The target is a sigma factor-like helix-turn-helix DNA-binding protein from Pseudomonadota: MGTQHEHEYRIEELERKVAGLQRQMSIQRAIQNKDRSEIQRRLRDLEIKAAVERGLPQKEVAKIYDLSAARVSQIYREARKKA

Our starting design is a 94-residue minibinder: MSKSEEEKILEYFEIIYKEGISVMTELFEEVEKTGKNPKKNEPVYSNARYFLRQAKGILKELEKVVYSPDLKELYKIMKFRYEIWEELLKEFMQ

A model of the two together, with the target as the first chain:
Amino acid sequence: MGTQHEHEYRIEELERKVAGLQRQMSIQRAIQNKDRSEIQRRLRDLEIKAAVERGLPQKEVAKIYDLSAARVSQIYREARKKA
Amino acid sequence: MSKSEEEKILEYFEIIYKEGISVMTELFEEVEKTGKNPKKNEPVYSNARYFLRQAKGILKELEKVVYSPDLKELYKIMKFRYEIWEELLKEFMQ
Repeated sequence: MGTQHEHEYRIEELERKVAGLQRQMSIQRAIQNKDRSEIQRRLRDLEIKAAVERGLPQKEVAKIYDLSAARVSQIYREARKKA
Repeated sequence: MSKSEEEKILEYFEIIYKEGISVMTELFEEVEKTGKNPKKNEPVYSNARYFLRQAKGILKELEKVVYSPDLKELYKIMKFRYEIWEELLKEFMQ
């Protein structure tokens, strides 16, 4: 655990790094103002498949993606059938 | 206006999450349309690689300042999402 001064320095460094990242990516956000909700759903489902295949319990995957465990189970079953 | 330190940390997590979703969605959309081809997907691939490199460094620093149980849980969730995105980038570019 760092001192109060070291902690404040780390927060300042974080702010610079996050601001730099956000600035660089902001041009991409303007290009992406199109509704992509369906594509994002398919990406989420692929992420869930990968998470389950890494061995994470489906209840933990559900917590991470803010879904019910039953919904995660359904998503994984469907993703496996499409392989 | 001065934000509390906790509010700043929460904002940093939100930015990583939103930027990650945005860049990974664009990459995924391009891969779905054109297939896994690094040369065809160069701009979206480059953007995703840049994001992941910066996010890794930012998450490393966030780990050092998350002291409360709620912030530690948020860090764990974001680190896991980052790792899945990194894995997917590698798969998309094979």

Let's look at the site, which is almost entirely helical. The binder's first two helices meet a stretch of the target carrying I11, L14, V18, L21 and M25. Its first and third helices reach a second patch around the target's I39, L43 and L46, with the target's charged R42, E47 and R54 nearby.

Every structure and binding effect here is a prediction, and none of these binders has been made or tested. We compare each mutant with the current lead, initially the starting design.

## Mutant 1: I16E+E83L

The binder's I16 only grazes the target's L21, while E83 forms a salt bridge with the target's R54. Predicted affinity falls sharply. The pair cannot be reliably docked, so we have no new contacts to inspect. Putting a charge near a hydrophobic surface could be costly, as could denying R54 a polar partner.

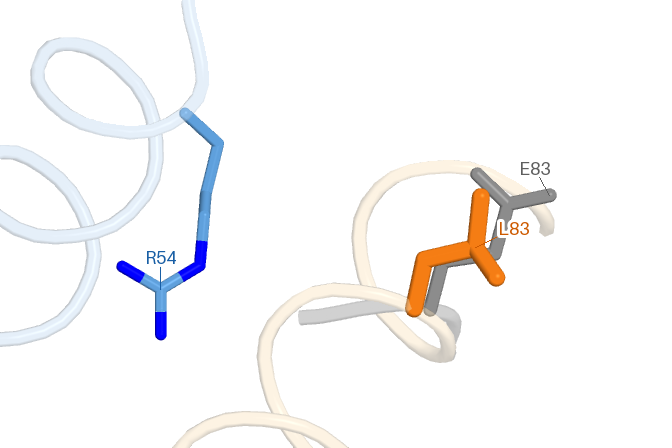
E83L beside the target's R54, with the old side chain gray, the new one orange and target residues blue. Dashes in these pictures mark polar contacts in a single prediction; a bond that most other predictions lack is treated as absent in the text.

## Mutant 2: K8R+Y67E

K8 brushes the target's I11 and E15, and Y67, in a loop, rests against the target's H7. Predicted affinity holds about level, and the lead stays. Both new side chains keep those contacts, suggesting some tolerance at this end of the interface.

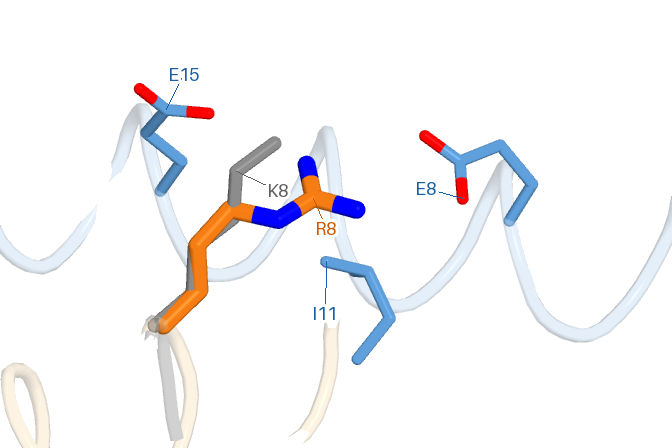
K8R with the target's E8, I11 and E15.

## Mutant 3: K39E+E83S

K39 has no lasting contact with the target, and E83 pairs with the target's R54. Predicted affinity rises, and we carry both substitutions forward. S83 hydrogen-bonds to R54, including a backbone bond, and the binder's I84 now touches that arginine too. A small polar residue may let R54 settle closer, although E39, still out of contact, could contribute indirectly.

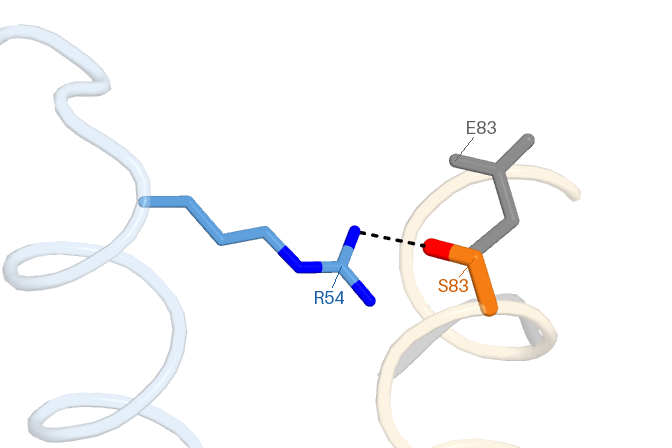
E83S beside the target's R54.

## Mutant 4: Y12L+I16L+T25S

Y12 lies against the target's L14, E15 and V18, hydrogen-bonding to E15. I16 has no regular partner, and T25 touches the target's R36, I39 and Q40. Again predicted affinity rises, so this becomes the current lead.

L12 keeps the tyrosine's neighbors without the hydrogen bond, L16 grazes the target's V18, and S25 retains only I39. The binder's K8 also settles against the target's I11 and E15. Perhaps the first helix seats better, but we cannot credit any single substitution.

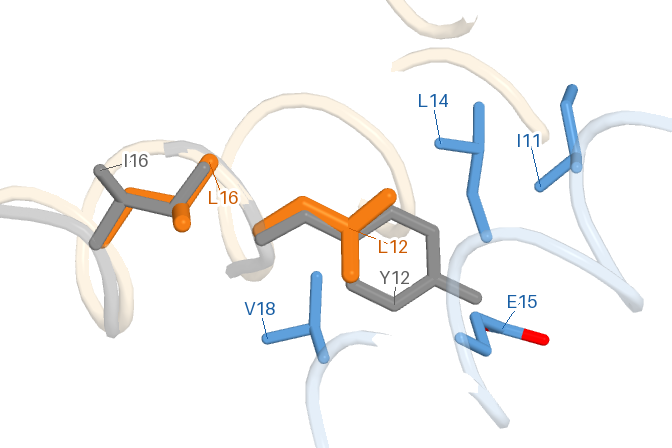
Y12L+I16L with the target's I11, L14, E15 and V18.

## Mutant 5: K8I+E32I+L88M

K8 leans on the target's I11 and E15, E32 forms a salt bridge with its R42, and L88 touches its L46. The result is a steep fall in predicted affinity.

I8 keeps the same partners, but I32 scarcely reaches the target's I39 and R42. M88 spreads onto the target's L43 and E47, while the binder's F28 and F92 lose contact with I39 and L46, respectively. The longer methionine may be disturbing its neighbors.

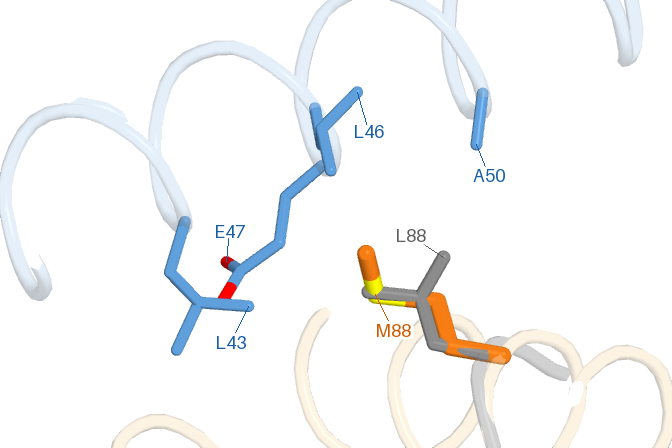
L88M with the target's L43, L46, E47 and A50.

## Mutant 6: F28H+I77V

F28 nestles among the target's I39, R42, L43 and L46, and I77 meets the target's I64. Predicted affinity falls. H28 retains only R42 and L46, and V77 hardly reaches I64. Both substitutions shrink a hydrophobic side chain, and histidine adds polarity, so poorer coverage of these nonpolar surfaces is a likely cause.

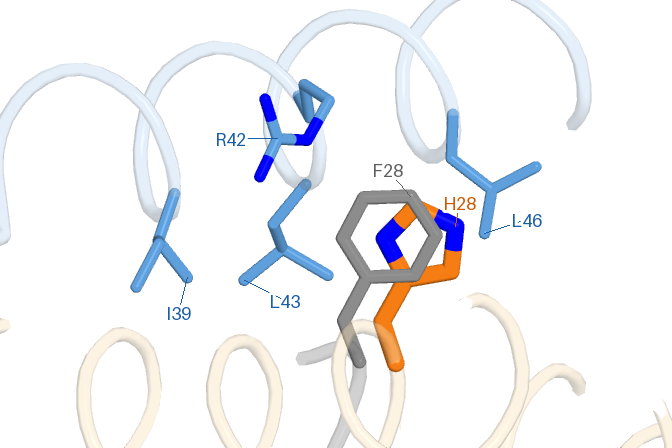
F28H among the target's I39, R42, L43 and L46.

## Mutant 7: V65A+R81N

V65 sits among the target's H7, R10, I11 and L14. R81 makes a salt bridge with the target's E47 and lies against its Y65. Here predicted affinity falls a long way. A65 keeps only faint contacts, and N81 loses the bridge, merely brushing the target's I64 and Y65. Both replacements seem too short for the job.

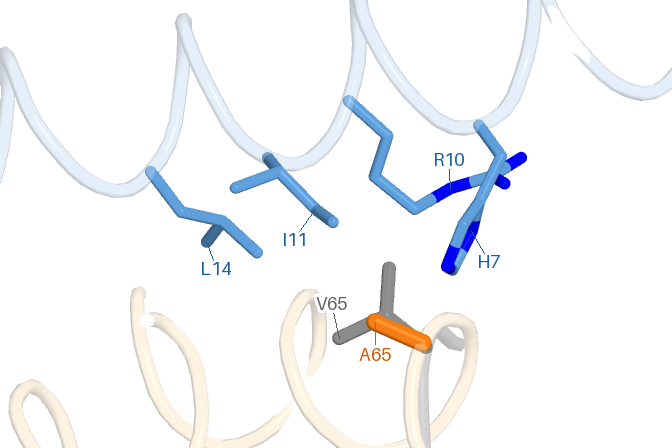
V65A with the target's H7, R10, I11 and L14.

## Mutant 8: E29W+I58Y+R81L

E29 pairs with the target's R36 and touches its I39. I58 covers the target's K17, V18 and L21, and R81 bridges to its E47. Predicted affinity falls heavily.

W29 touches the target's I31 and I39, Y58 adds its L14, and L81 has only a weak hold on its E47 and Y65. Both salt bridges are gone, and the binder's V65 loses L14. The added bulk apparently cannot compensate and may crowd the interface.

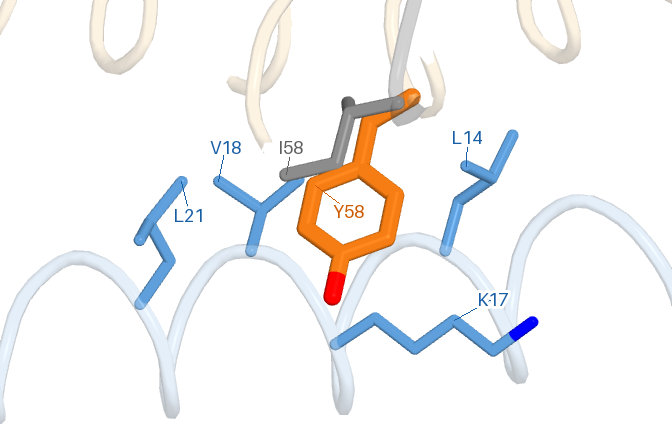
I58Y with the target's L14, K17, V18 and L21.

## Mutant 9: E19Q+L88F

E19 hydrogen-bonds to the target's Q22 and forms a salt bridge with its R29, while L88 rests on its L46. We see a large fall in predicted affinity.

Neutral Q19 just skims its partners. F88 reaches the target's L43, E47 and A50 as well, but the binder's M24 loses L43 and its I84 loses A50. As with methionine, a bigger residue at 88 may gain contacts at its neighbors' expense, and the missing charge could matter too.

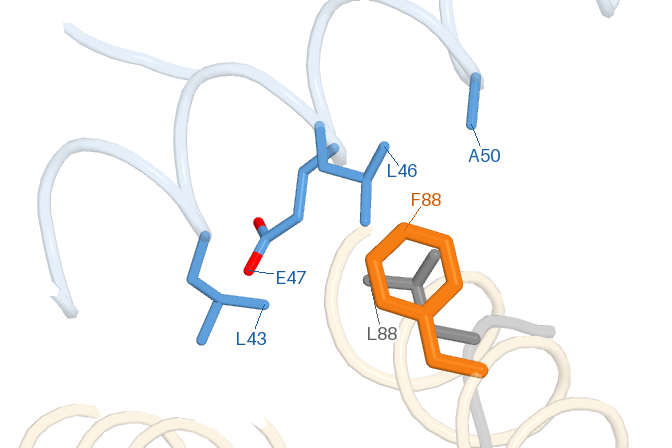
L88F with the target's L43, L46, E47 and A50.

## Mutant 10: E19Y+E29Q+E32R

These binder glutamates pair with the target's R29, R36 and R42, respectively. Predicted affinity falls far below that of the current lead. Y19 still touches the target's Q22 and Q29 its I39, but the salt bridges vanish, and R32 puts a positive charge beside R42. This arginine-rich stretch probably disfavors such a loss of negative charge.

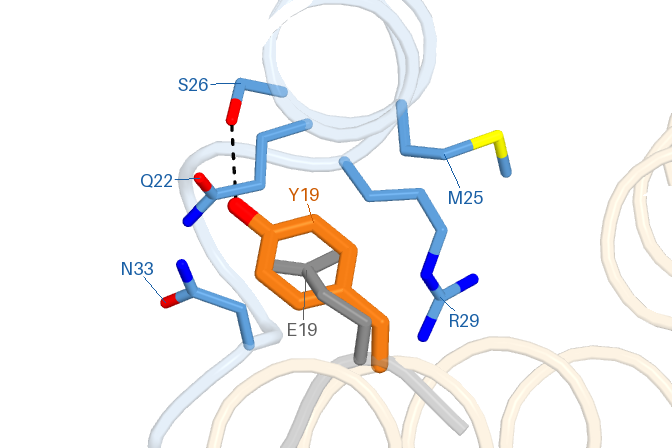
E19Y with the target's Q22, M25, S26, R29 and N33.

## Mutant 11: E29D+L62A+R81D

E29 and R81 form salt bridges with the target's R36 and E47, and L62 touches its L14. Predicted affinity falls steeply, and no dependable bound structure emerges. From chemistry alone, D81 could repel E47, A62 could leave a gap, and D29 might be too short to reach R36.

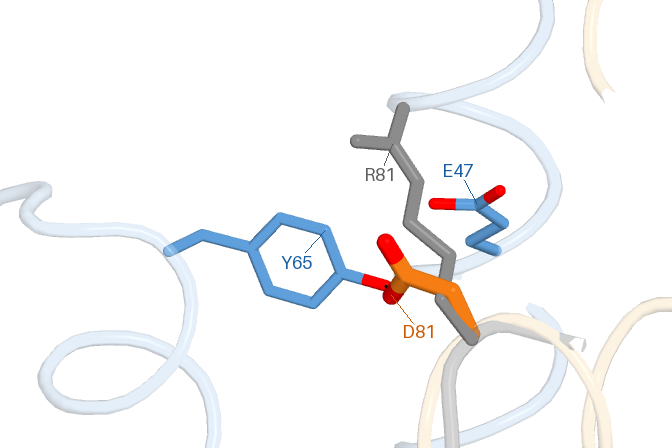
R81D with the target's E47 and Y65.

## Mutant 12: E19S+S83F

E19 engages the target's Q22 and R29, and S83 hydrogen-bonds to its R54. With this pair, predicted affinity falls. S19 drops out of regular contact, and F83 lies against R54 without the hydrogen bonds. Each substitution removes polar interactions, so either could account for the loss.

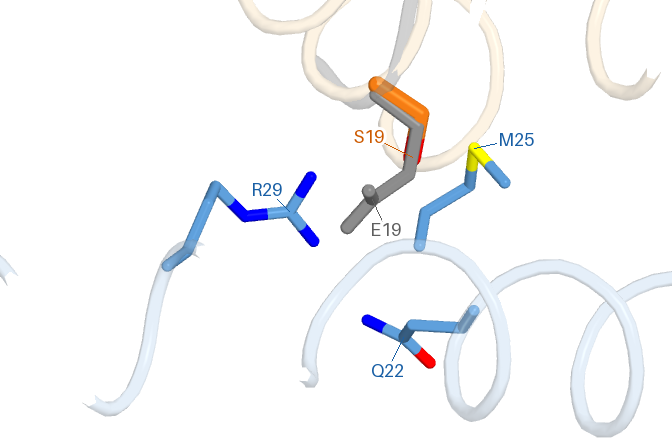
E19S with the target's Q22, M25 and R29.

## Mutant 13: M1S+K76R

Neither M1 nor K76 holds a consistent contact with the target. Predicted affinity rises, and both substitutions join the current lead. S1 remains out of contact, R76 grazes the target's E60, and the binder's Y50 gains a hydrogen bond to the target's Q24 as other contacts slip. Attraction to E60 might help, but the contacts do not really explain this gain.

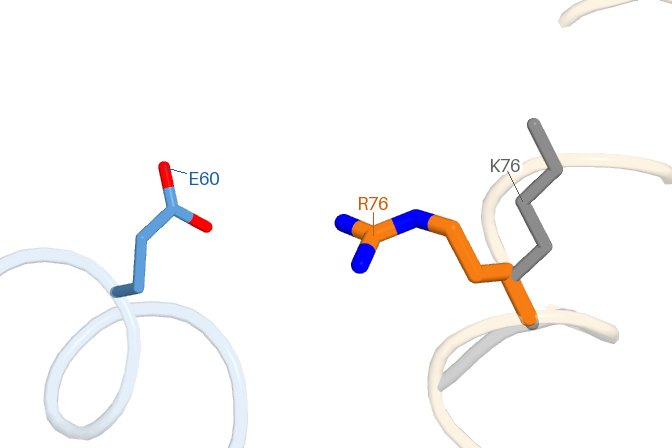
K76R near the target's E60.

## Mutant 14: L12Y+F51N

L12 lies against the target's L14, E15 and V18, and F51 covers its L21 and M25. This time predicted affinity falls. The restored tyrosine has the same neighbors, while N51 loses L21. A small polar amide likely suits that greasy surface poorly. Tyrosine may share the blame, since the binder's K8 also loses the target's I11.

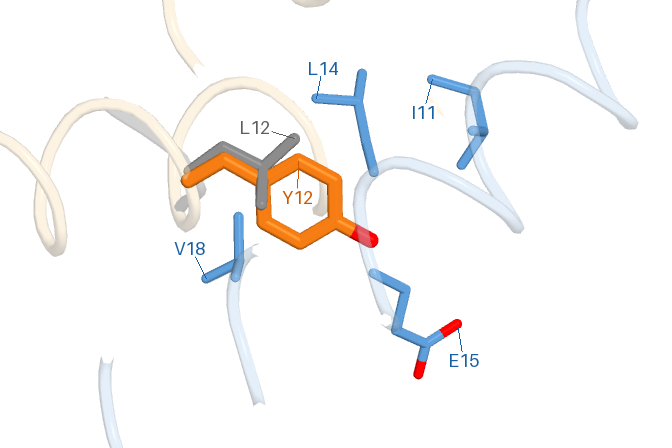
L12Y with the target's I11, L14, E15 and V18.

## Mutant 15: E5Q+F28L

E5 hydrogen-bonds to the target's Q4 and H7 and touches its I11, close to the like-charged E8. F28 sits among the target's I39, R42, L43 and L46. Predicted affinity is essentially unchanged, so we keep the lead.

Q5 trades its hydrogen bonds for one to E8, and L28 preserves all the phenylalanine's partners. Set beside the histidine mutant, this suggests that position 28 needs hydrophobicity more than a ring.

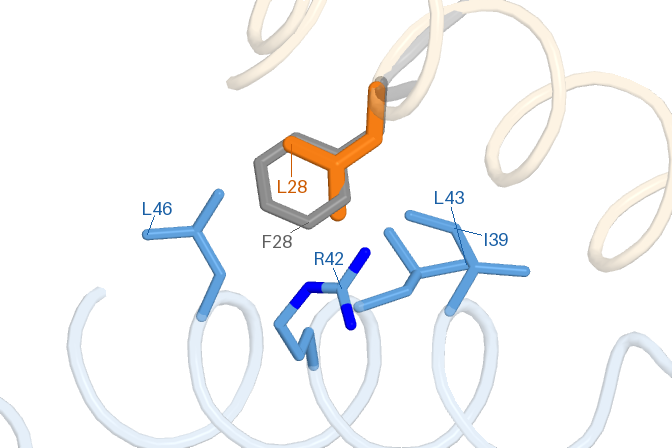
F28L among the target's I39, R42, L43 and L46.

## Mutant 16: L12M+E32M

L12 touches the target's L14, E15 and V18, and E32 bridges to its R42. Predicted affinity stays about where it is, and neither substitution is adopted. M12 keeps the same contacts, while M32 lies along the target's I39 and R42. That salt bridge therefore looks replaceable, perhaps because a flexible nonpolar chain makes up for it.

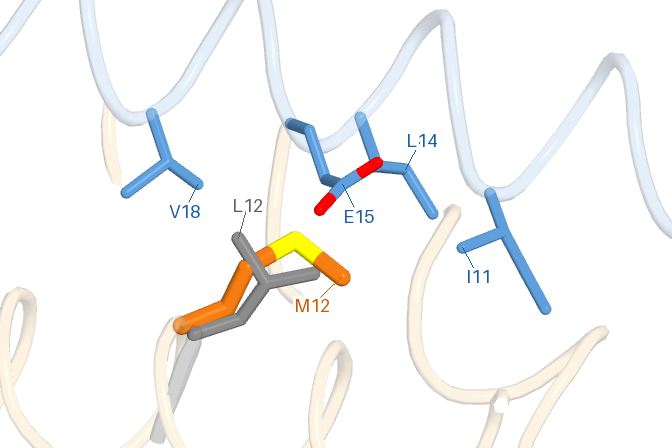
L12M with the target's I11, L14, E15 and V18.

## What this target wants

The best design overall is mutant 13, which carries M1S+Y12L+I16L+T25S+K39E+K76R+E83S: SSKSEEEKILELFEILYKEGISVMSELFEEVEKTGKNPEKNEPVYSNARYFLRQAKGILKELEKVVYSPDLKELYRIMKFRYSIWEELLKEFMQ

Its predicted affinity is far above the starting design's, and its interface is modelled with confidence.

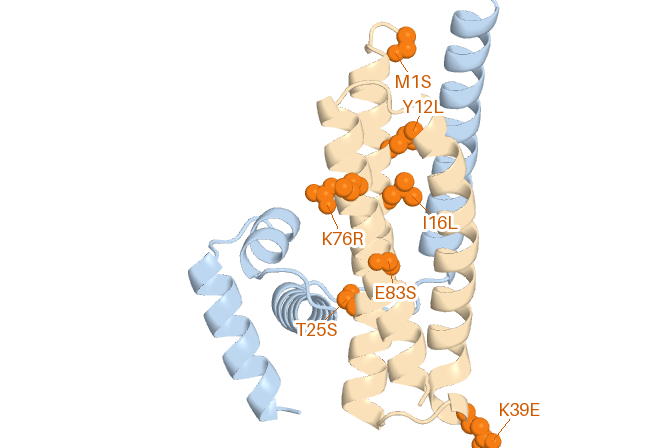
The final complex, with the target pale blue, the binder pale orange and side chains that differ from the start as orange spheres.

Because the substitutions come in groups, our lessons about single positions are inferences. The predictions favor well-fitted hydrophobic side chains on both patches. Along the target's I11-to-M25 stretch, that means leucine or methionine at binder position 12, together with F51, I58, L62 and V65. Around the target's L46, it means phenylalanine or leucine at 28 and leucine at 88. The binder's I77, F80 and I84 extend this coverage toward the target's A51 and I64.

Among polar contacts, the predictions favor binder R81 opposite the target's E47, E19 opposite its Q22 and R29, and a small hydrogen-bonding serine at 83 beside its R54. Glutamate also looks preferable at binder position 29, although its salt bridge is absent from the final model. Position 32 accepts glutamate or methionine.

They disfavor shrinking the hydrophobic anchors or making them polar, adding bulk at 58 or 88, placing a hydrophobic residue at 83, and stripping or reversing the charges at 19 and 81. A side chain that touches more of the target does not necessarily raise predicted affinity, so check what its neighbors lose.